Q: The target is a DUF3037 domain-containing protein from Eubacteriales: MYHIEYAALNYYHSPISDECLCIGVLFHNVTTGQRDFKYISNFQRFQAFDDEADVDFVKLYLRGIKEEIENSAFDKEFDLASYIRVYANEFRFSSVRTLSVNETENYVEDLSKIYLKYDLADYSGAI

The starting minibinder is: DVIVEVKFELEGKEYRIRFKVEEKYAKKIEKELKELLKELGKPKNPEEFFEFMREVHEILISQ

Computed backbone of the complex, before any changes:
């Protein structure tokens, strides 16, 4: 049985906007210590949501989160709540959510399809 | 909580990233970020940008 913590990454086009678009999901398997970050690969909806956004920068930023989460050692044991609380304004995480799954379940893929839907590379017709 | 803004330049464009910090740590964090910027300079490529952001996160999280 794996105990999973996760949080969705939301993009806000303004500091005072109530409107956001989910662009990524951060996973921490508390049982094994594995960390994953999945993010959108098709930016068509993102560009429609904020046509003034610097998409190249957003891609770089998302790539940076993935690199850090999946490939970096942390000075202290990784804590999802602490990691996400420092994000502000345009890029904000949801609260931490939890899930218990069998060790045979692909929780990264399953939850990513829920949160990111048609913006994933494996969606037919995606670019 | 208060917002701290970090400015950097990558490939000739100026970028700004904002972070949320507890007010009681804000002065300490601003000092550490200024010292980091002096040490690392401006990131010139994606790899240096990733290193810079990792160091910034380390400072923020370690409070």
């Amino acid at each position: 049985m794996y105990h999973i913590e996760y949080a969705a990454l939301n993009y806000y086009h303004s500091p005072i906007s109530d409107e956001c678009l989910c662009i990524g999901v951060l996973f921490h398997n508390v049982t094994t210590g594995q960390r994953d970050f999945k993010y959108i690969s098709n930016f068509q909806r993102f560009q429609a949501f904020d046509d003034e956004a610097d998409v190249d920068f957003v891609k770089l930023y998302l790539r940076g989160i993935k690199e850090e989460i999946e490939n970096s050692a942390f000075d202290k044991e990784f804590d999802l709540a602490s990691y996400i609380r420092v994000y502000a304004n345009e890029f904000r995480f949801s609260s931490v959510r939890t899930l218990s799954v069998n060790e045979t379940e692909n929780y990264v893929e399953d939850l990513s399809k829920i949160y990111l839907k048609y913006d994933l590379a494996d969606y037919s017709g995606a670019i | 909580d208060v917002i701290v803004e970090v400015k950097f330049e990558l490939e000739g464009k100026e970028y700004r990233i904002r972070f949320k910090v507890e007010e009681k740590y804000a002065k300490k964090i601003e000092k550490e970020l200024k010292e980091l910027l002096k040490e690392l300079g401006k990131p010139k490529n994606p790899e240096e940008f990733f290193e810079f952001m990792r160091e910034v996160h380390e400072i923020l999280i370690s409070q």

A: All structures and binding outcomes here are model predictions, so experiments might show otherwise.

Q: Step 1 is p.Phe49Met + p.Arg54Trp + p.Leu60Asn + p.Ile61Val. The original binder residues touch target Leu60, Glu68 and Ala73, Val86, and Tyr83, respectively. True or false: predicted binding weakens.

A: True, greatly. No reliable binding pose emerges. Disrupted hydrophobic packing is plausible, but no single mutation can be blamed.

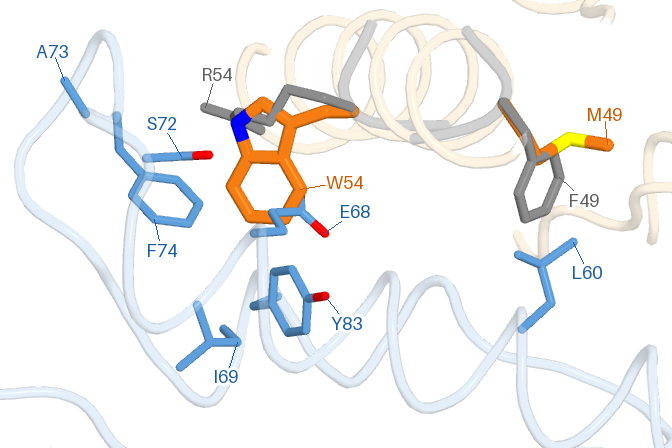
Mutations p.Arg54Trp + p.Phe49Met are overlaid on the earlier pose near target Leu60 and Glu68, with old side chains gray, new ones orange and target residues blue. These views use one predicted model apiece and draw its polar contacts as dashes; the text counts only contacts that most of the models share.

Q: Step 2 is p.Leu10Ala + p.Ile17Val + p.Glu58Gly + p.Leu60Glu. Binder Leu10 grazes target Leu60, Ile17 meets target Phe57 and Tyr61, Glu58 target Asp75, and binder Leu60 target Val86. Is predicted binding stronger or weaker?

A: Much weaker, with no trustworthy placement. Trimming hydrophobic side chains and putting charge against a valine may both hurt.

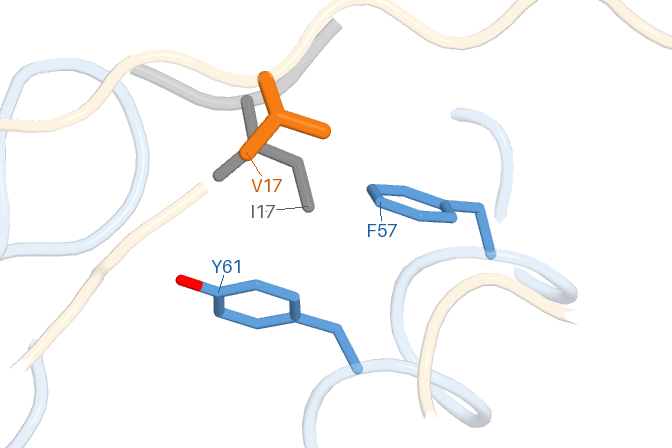
Mutation p.Ile17Val is overlaid on the earlier pose beside target Phe57 and Tyr61.

Q: Step 3 is p.His57Tyr + p.Glu58Arg. Binder His57 hydrogen-bonds to target Glu68 and touches target Tyr83 and Tyr87; Glu58 faces the like-charged target Asp75. How does computed binding favourability change?

A: It falls sharply. Tyr57 hydrogen-bonds to target Tyr87 instead, and Arg58 forms no salt bridge. Losing the Glu68 bond may matter, though neither mutation is isolated.

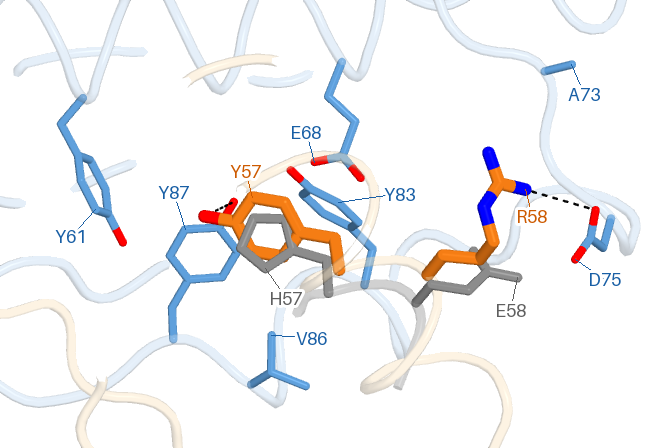
Mutations p.His57Tyr + p.Glu58Arg appear with target Glu68, Asp75 and Tyr87.

Q: Step 4, p.Arg54Leu, replaces an arginine that rests on target Glu68 and hydrogen-bonds to target Ala73's backbone. Is modelled binding tighter or looser than in the best design so far?

A: Looser. Leucine still meets Glu68, but its side chain cannot hydrogen-bond, which may explain the loss.

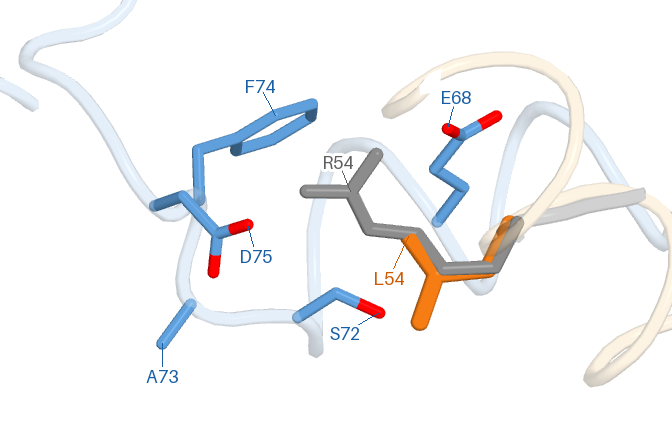
Mutation p.Arg54Leu appears with target Glu68 and Ala73.

Q: Step 5 is p.Lys20Leu + p.Leu60Tyr. Binder Lys20 shares a backbone hydrogen bond with target Val86, which binder Leu60 also touches. True or false: predicted binding weakens.

A: True, by a wide margin, and the complex becomes uncertain. Tyrosine may crowd Val86, but either mutation could be responsible.

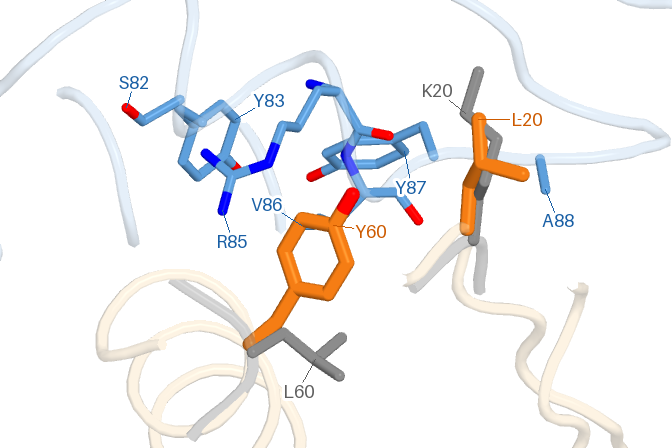
Mutations p.Lys20Leu + p.Leu60Tyr are overlaid on the earlier pose around target Val86.

Q: Step 6 is p.Pro46Asn, where the binder's second helix touches target Leu60. Stronger or weaker in the prediction?

A: Stronger, so it is carried forward. Asn46 keeps that contact, and binder Phe19 now meets target Val86. Removing a rigid proline may let the binder settle more comfortably.

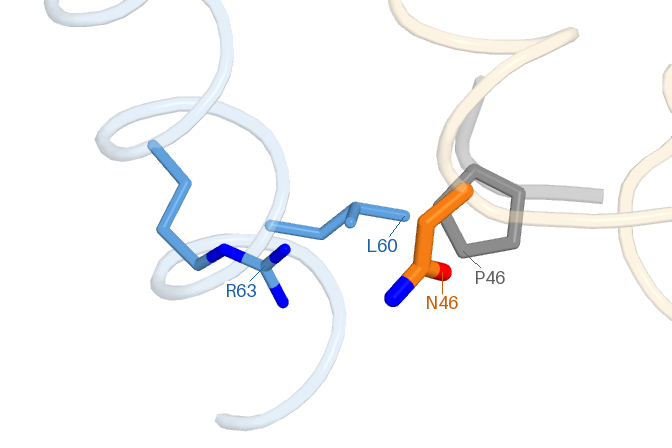
Mutation p.Pro46Asn appears with target Leu60 and Arg63.

Q: Step 7, p.Phe50Leu, replaces a ring lying across target Leu60, Arg63 and Gly64. What happens to computed binding favourability?

A: It goes down. Leu50 reaches only target Leu60, and binder Phe19 loses target Val86, although binder Glu47 gains a salt bridge to target Arg63. The broad ring probably covers the helix surface at glycine better.

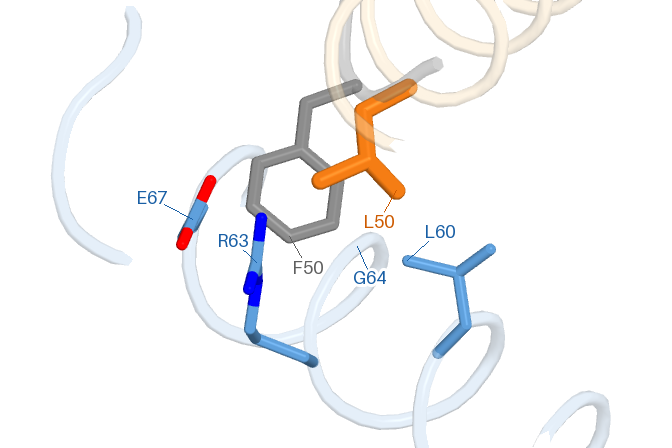
Mutation p.Phe50Leu appears with target Leu60, Arg63 and Gly64.

Q: Step 8 is p.Arg18Ser + p.Lys20Arg, on the second strand. Arg18 touches target Asn89 and salt-bridges target Glu90; Lys20 pairs with target Val86's backbone. Is modelled binding tighter or looser?

A: Tighter, and both mutations stay. Ser18 trades the salt bridge for a hydrogen bond to Asn89, while Arg20 preserves the backbone pairing. A short polar residue may suit position 18, but the credit cannot be divided.

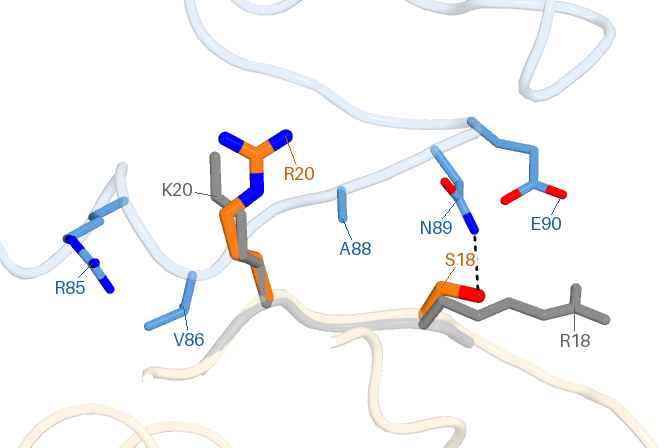
Mutations p.Arg18Ser + p.Lys20Arg appear with target Val86, Asn89 and Glu90.

Q: Step 9 is p.Asp1Trp + p.Arg20Lys + p.Glu22Met + p.Ser62Glu. Binder loop residues Asp1 and Glu22 salt-bridge target Arg85, Arg20 pairs with target Val86, and Ser62 has no stable partner. True or false: predicted binding weakens.

A: True. Trp1 and Lys20 lie against Arg85 and the backbone bond survives, but both salt bridges vanish, perhaps outweighing the added packing.

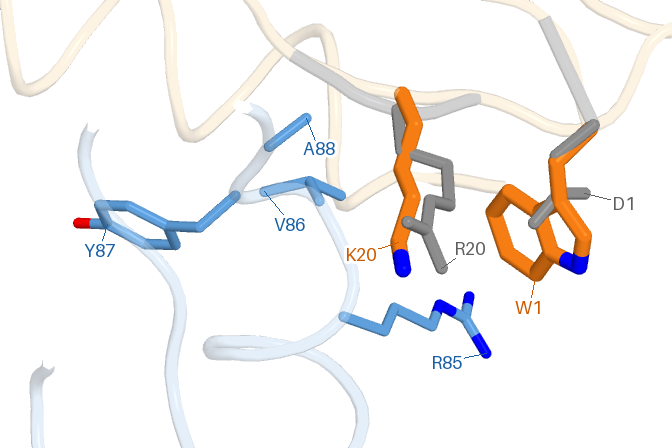
Mutations p.Arg20Lys + p.Asp1Trp appear with target Arg85 and Val86.

Q: Step 10 is p.Tyr15Gln + p.Ile61Leu. Tyr15 hydrogen-bonds to target Asp54 and leans on target Phe57; Ile61 touches target Tyr83 and Val86. Is predicted binding stronger or weaker?

A: Weaker. Gln15 keeps both partners, but binder Leu61 and Phe19 lose Val86, despite new contacts elsewhere. Either the missing ring or the shifted packing could matter.

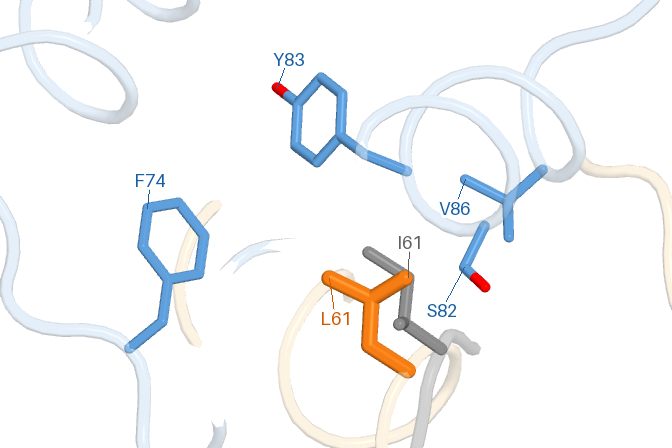
Mutation p.Ile61Leu appears with target Tyr83 and Val86.

Q: Step 11 is p.Ile17Val + p.Ser18Val + p.Arg20Glu + p.Phe49His. Ile17 and Phe49 together cover target Phe57, Leu60 and Tyr61; Ser18 and Arg20 bond to target Asn89 and Val86. How does computed binding favourability respond?

A: It drops steeply, leaving no dependable pose. Valine lacks serine's hydroxyl, and histidine brings polarity to a hydrophobic patch; both may contribute.

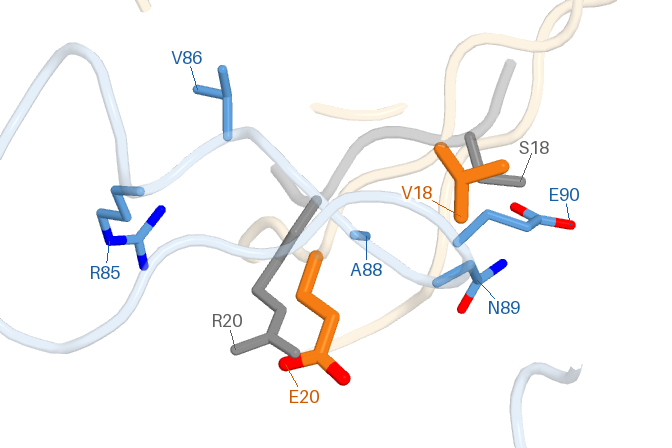
Mutations p.Ser18Val + p.Arg20Glu are overlaid on the earlier pose near target Val86 and Asn89.

Q: Step 12 is p.Asn46Ile + p.Phe50Glu + p.Arg54Leu + p.Leu60Val. The first three positions line the target helix from Leu60 to Glu68; binder Leu60 meets target Val86. Is modelled binding tighter or looser?

A: Far looser. Glu50 salt-bridges target Arg63 but loses the ring's broad packing, while the others keep their partners. That loss is a likely contributor, as is p.Arg54Leu, which hurts on its own.

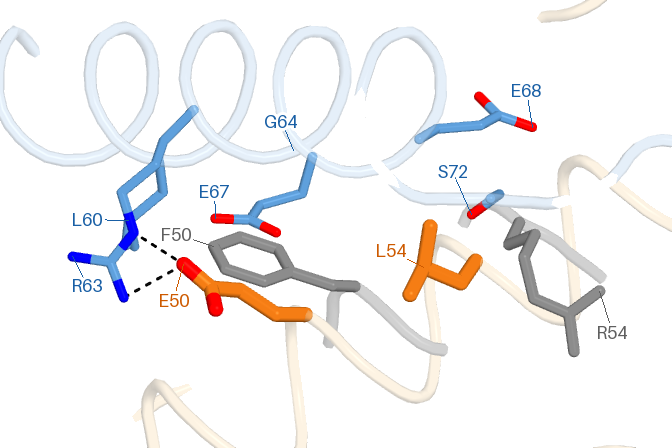
Mutations p.Phe50Glu + p.Arg54Leu appear with target Arg63, Gly64 and Glu68.

Q: Step 13 is p.Tyr15Gln alone, replacing the tyrosine against target Asp54 and Phe57. True or false: predicted binding weakens.

A: True. Glutamine retains both contacts, though binder Phe19 again loses target Val86. An aromatic ring probably suits Phe57 better, and this mutation could account for step 10.

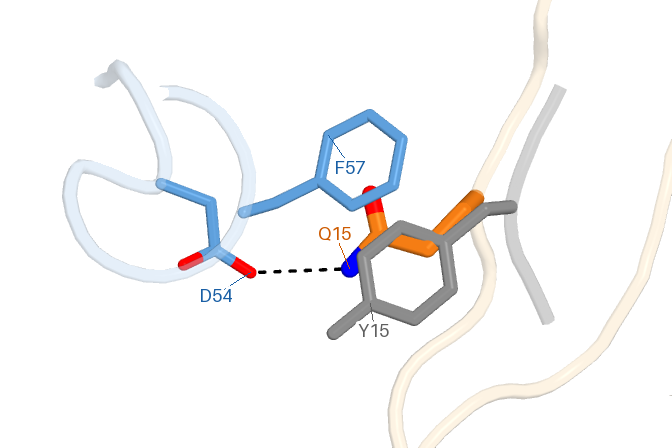
Mutation p.Tyr15Gln appears with target Asp54 and Phe57.

Q: Step 14 is p.Phe8Tyr + p.Ser62Asp. Phe8, on the first strand, touches target Phe57; Ser62 makes no lasting contact. Stronger or weaker in the prediction?

A: Much weaker. Tyr8 only grazes Phe57, Asp62 sits near target Asp75, and binder Tyr15, Phe19 and Arg54 each lose a contact. Both a poorly accommodated hydroxyl and charge repulsion are plausible causes.

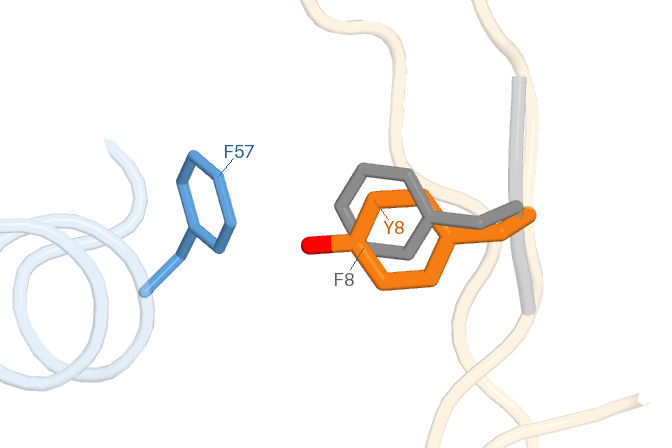
Mutation p.Phe8Tyr appears with target Phe57.

Q: Step 15, p.Phe19Pro, replaces a strand residue resting on target Val86. What happens to computed binding favourability?

A: It plunges, and the binder cannot be placed reliably. Proline lacks a backbone amide hydrogen and probably distorts the strand that pairs with the target.

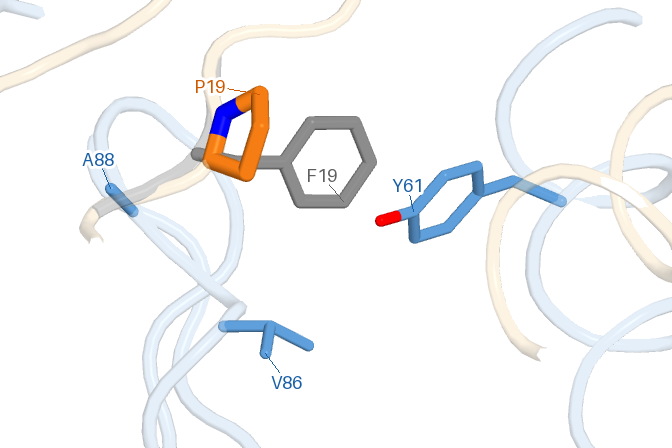
Mutation p.Phe19Pro appears with target Tyr61, Val86 and Ala88.

Q: Step 16 is p.Phe49His + p.Phe50Tyr + p.Met53Ala + p.Arg54Phe. The two original phenylalanines span target Phe57 to Glu67, Met53 brushes target Tyr61, and Arg54 meets target Glu68. Is modelled binding tighter or looser?

A: Far looser, with no convincing pose. Making positions 49, 50 and 53 more polar or smaller may undermine the helix's hydrophobic face, though individual effects are unresolved.

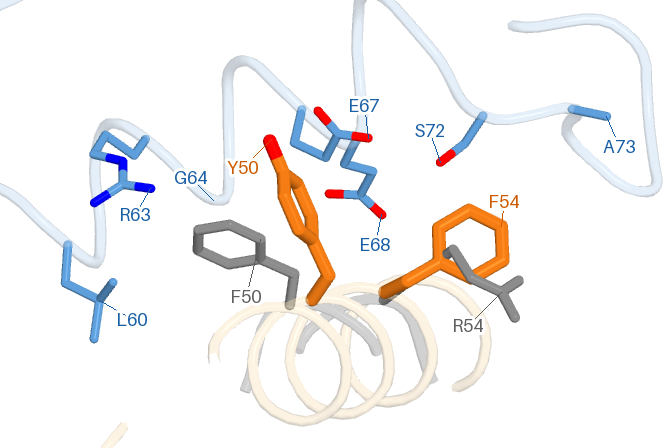
Mutations p.Phe50Tyr + p.Arg54Phe are overlaid on the earlier pose near target Gly64 and Glu68.

Q: Step 17 is p.Leu37Glu + p.Arg54Phe + p.Val56Ile + p.Ile61Leu. Leu37 and Val56 lack stable target contacts; Arg54 touches target Glu68, and Ile61 target Tyr83 and Val86. True or false: predicted binding weakens.

A: False; it improves, and all four are kept. Phe54 lies across target Glu67 and Glu68, Leu61 retains only Tyr83, and Glu37 and Ile56 stay off the interface. Binder Leu10 gains target Phe57, and Met53 gains target Gly64. The ring may offer coverage that leucine at 54 cannot, but no mutation earns sole credit.

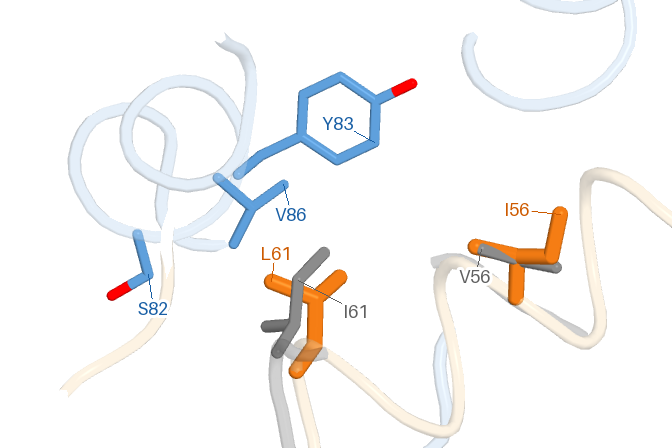
Mutations p.Ile61Leu + p.Val56Ile appear with target Tyr83 and Val86.

Q: Step 18 is p.Arg16Lys, at a strand position without a consistent target partner. Is predicted binding stronger or weaker?

A: Neither; about equal, so the best design so far keeps Arg16. Lysine also makes no stable contact and preserves the charge, which probably explains the tie.

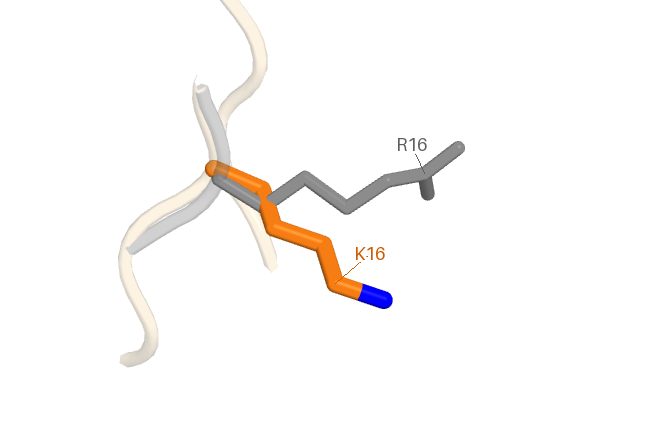
Mutation p.Arg16Lys appears with no target residue close enough to draw.

Q: Step 19 is p.Phe19Pro + p.Glu39Lys. Phe19 touches target Val86, while Glu39, in the first helix, has no regular target contact. How does computed binding favourability change?

A: It falls sharply. Pro19 hardly reaches Val86, and Lys39 stays unengaged. Despite gains elsewhere, binder Leu10 and Ile17 lose target Phe57, and Tyr15 loses its bond to target Asp54. Strand distortion is likely, given proline's effect alone.

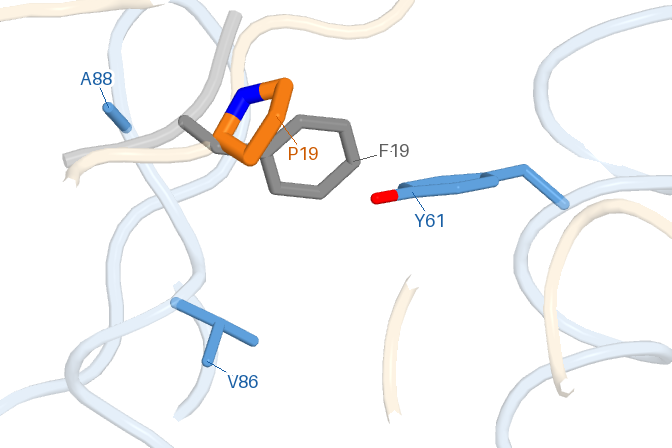
Mutation p.Phe19Pro is shown beside target Tyr61, Val86 and Ala88.

Q: Which design is best overall?

A: The one from step 17, with a confident modelled interface and far better predicted binding than the start. It carries p.Arg18Ser + p.Lys20Arg + p.Leu37Glu + p.Pro46Asn + p.Arg54Phe + p.Val56Ile + p.Ile61Leu.

Its sequence is: DVIVEVKFELEGKEYRISFRVEEKYAKKIEKELKELEKELGKPKNNEEFFEFMFEIHEILLSQ

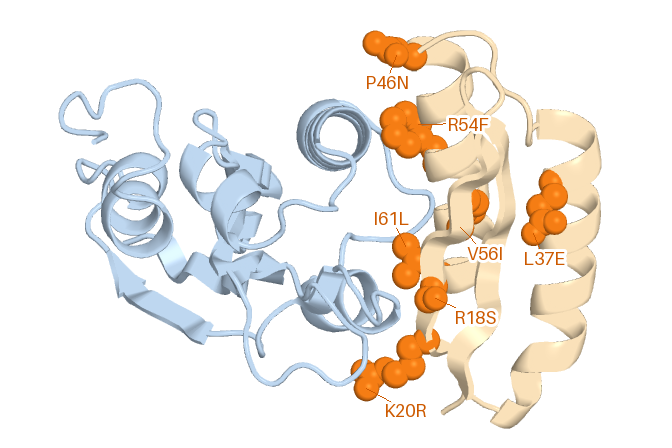
The final complex shows the target in pale blue and the binder in pale orange, with side chains that differ from the start as orange spheres.

Q: What does this target want from a binder?

A: The predictions favour broad hydrophobic coverage. Binder Phe8, Leu10, Tyr15, Ile17 and Phe49 surround target Phe57. Binder Phe50, Met53 and Phe54 follow the target helix from Leu60 to Glu68, while binder Phe19, Leu60 and Leu61 cover target Val86 and Tyr83. Single mutations support aromatic rings at 15 and 50, and asparagine over proline at 46; the case for Phe54 rests on a combination.

They also favour designs with hydrogen bonds around that surface: binder Tyr15 to target Asp54, Ser18 to target Asn89, His57 to target Glu68, and the backbone at 20 to target Val86. Acidic residues near target Arg85 may help.

They argue against proline in the pairing strand and against giving up ring packing for a salt bridge. Less certainly, they discourage extra polarity at binder positions 8, 49 and 60, and more negative charge beside target Asp75.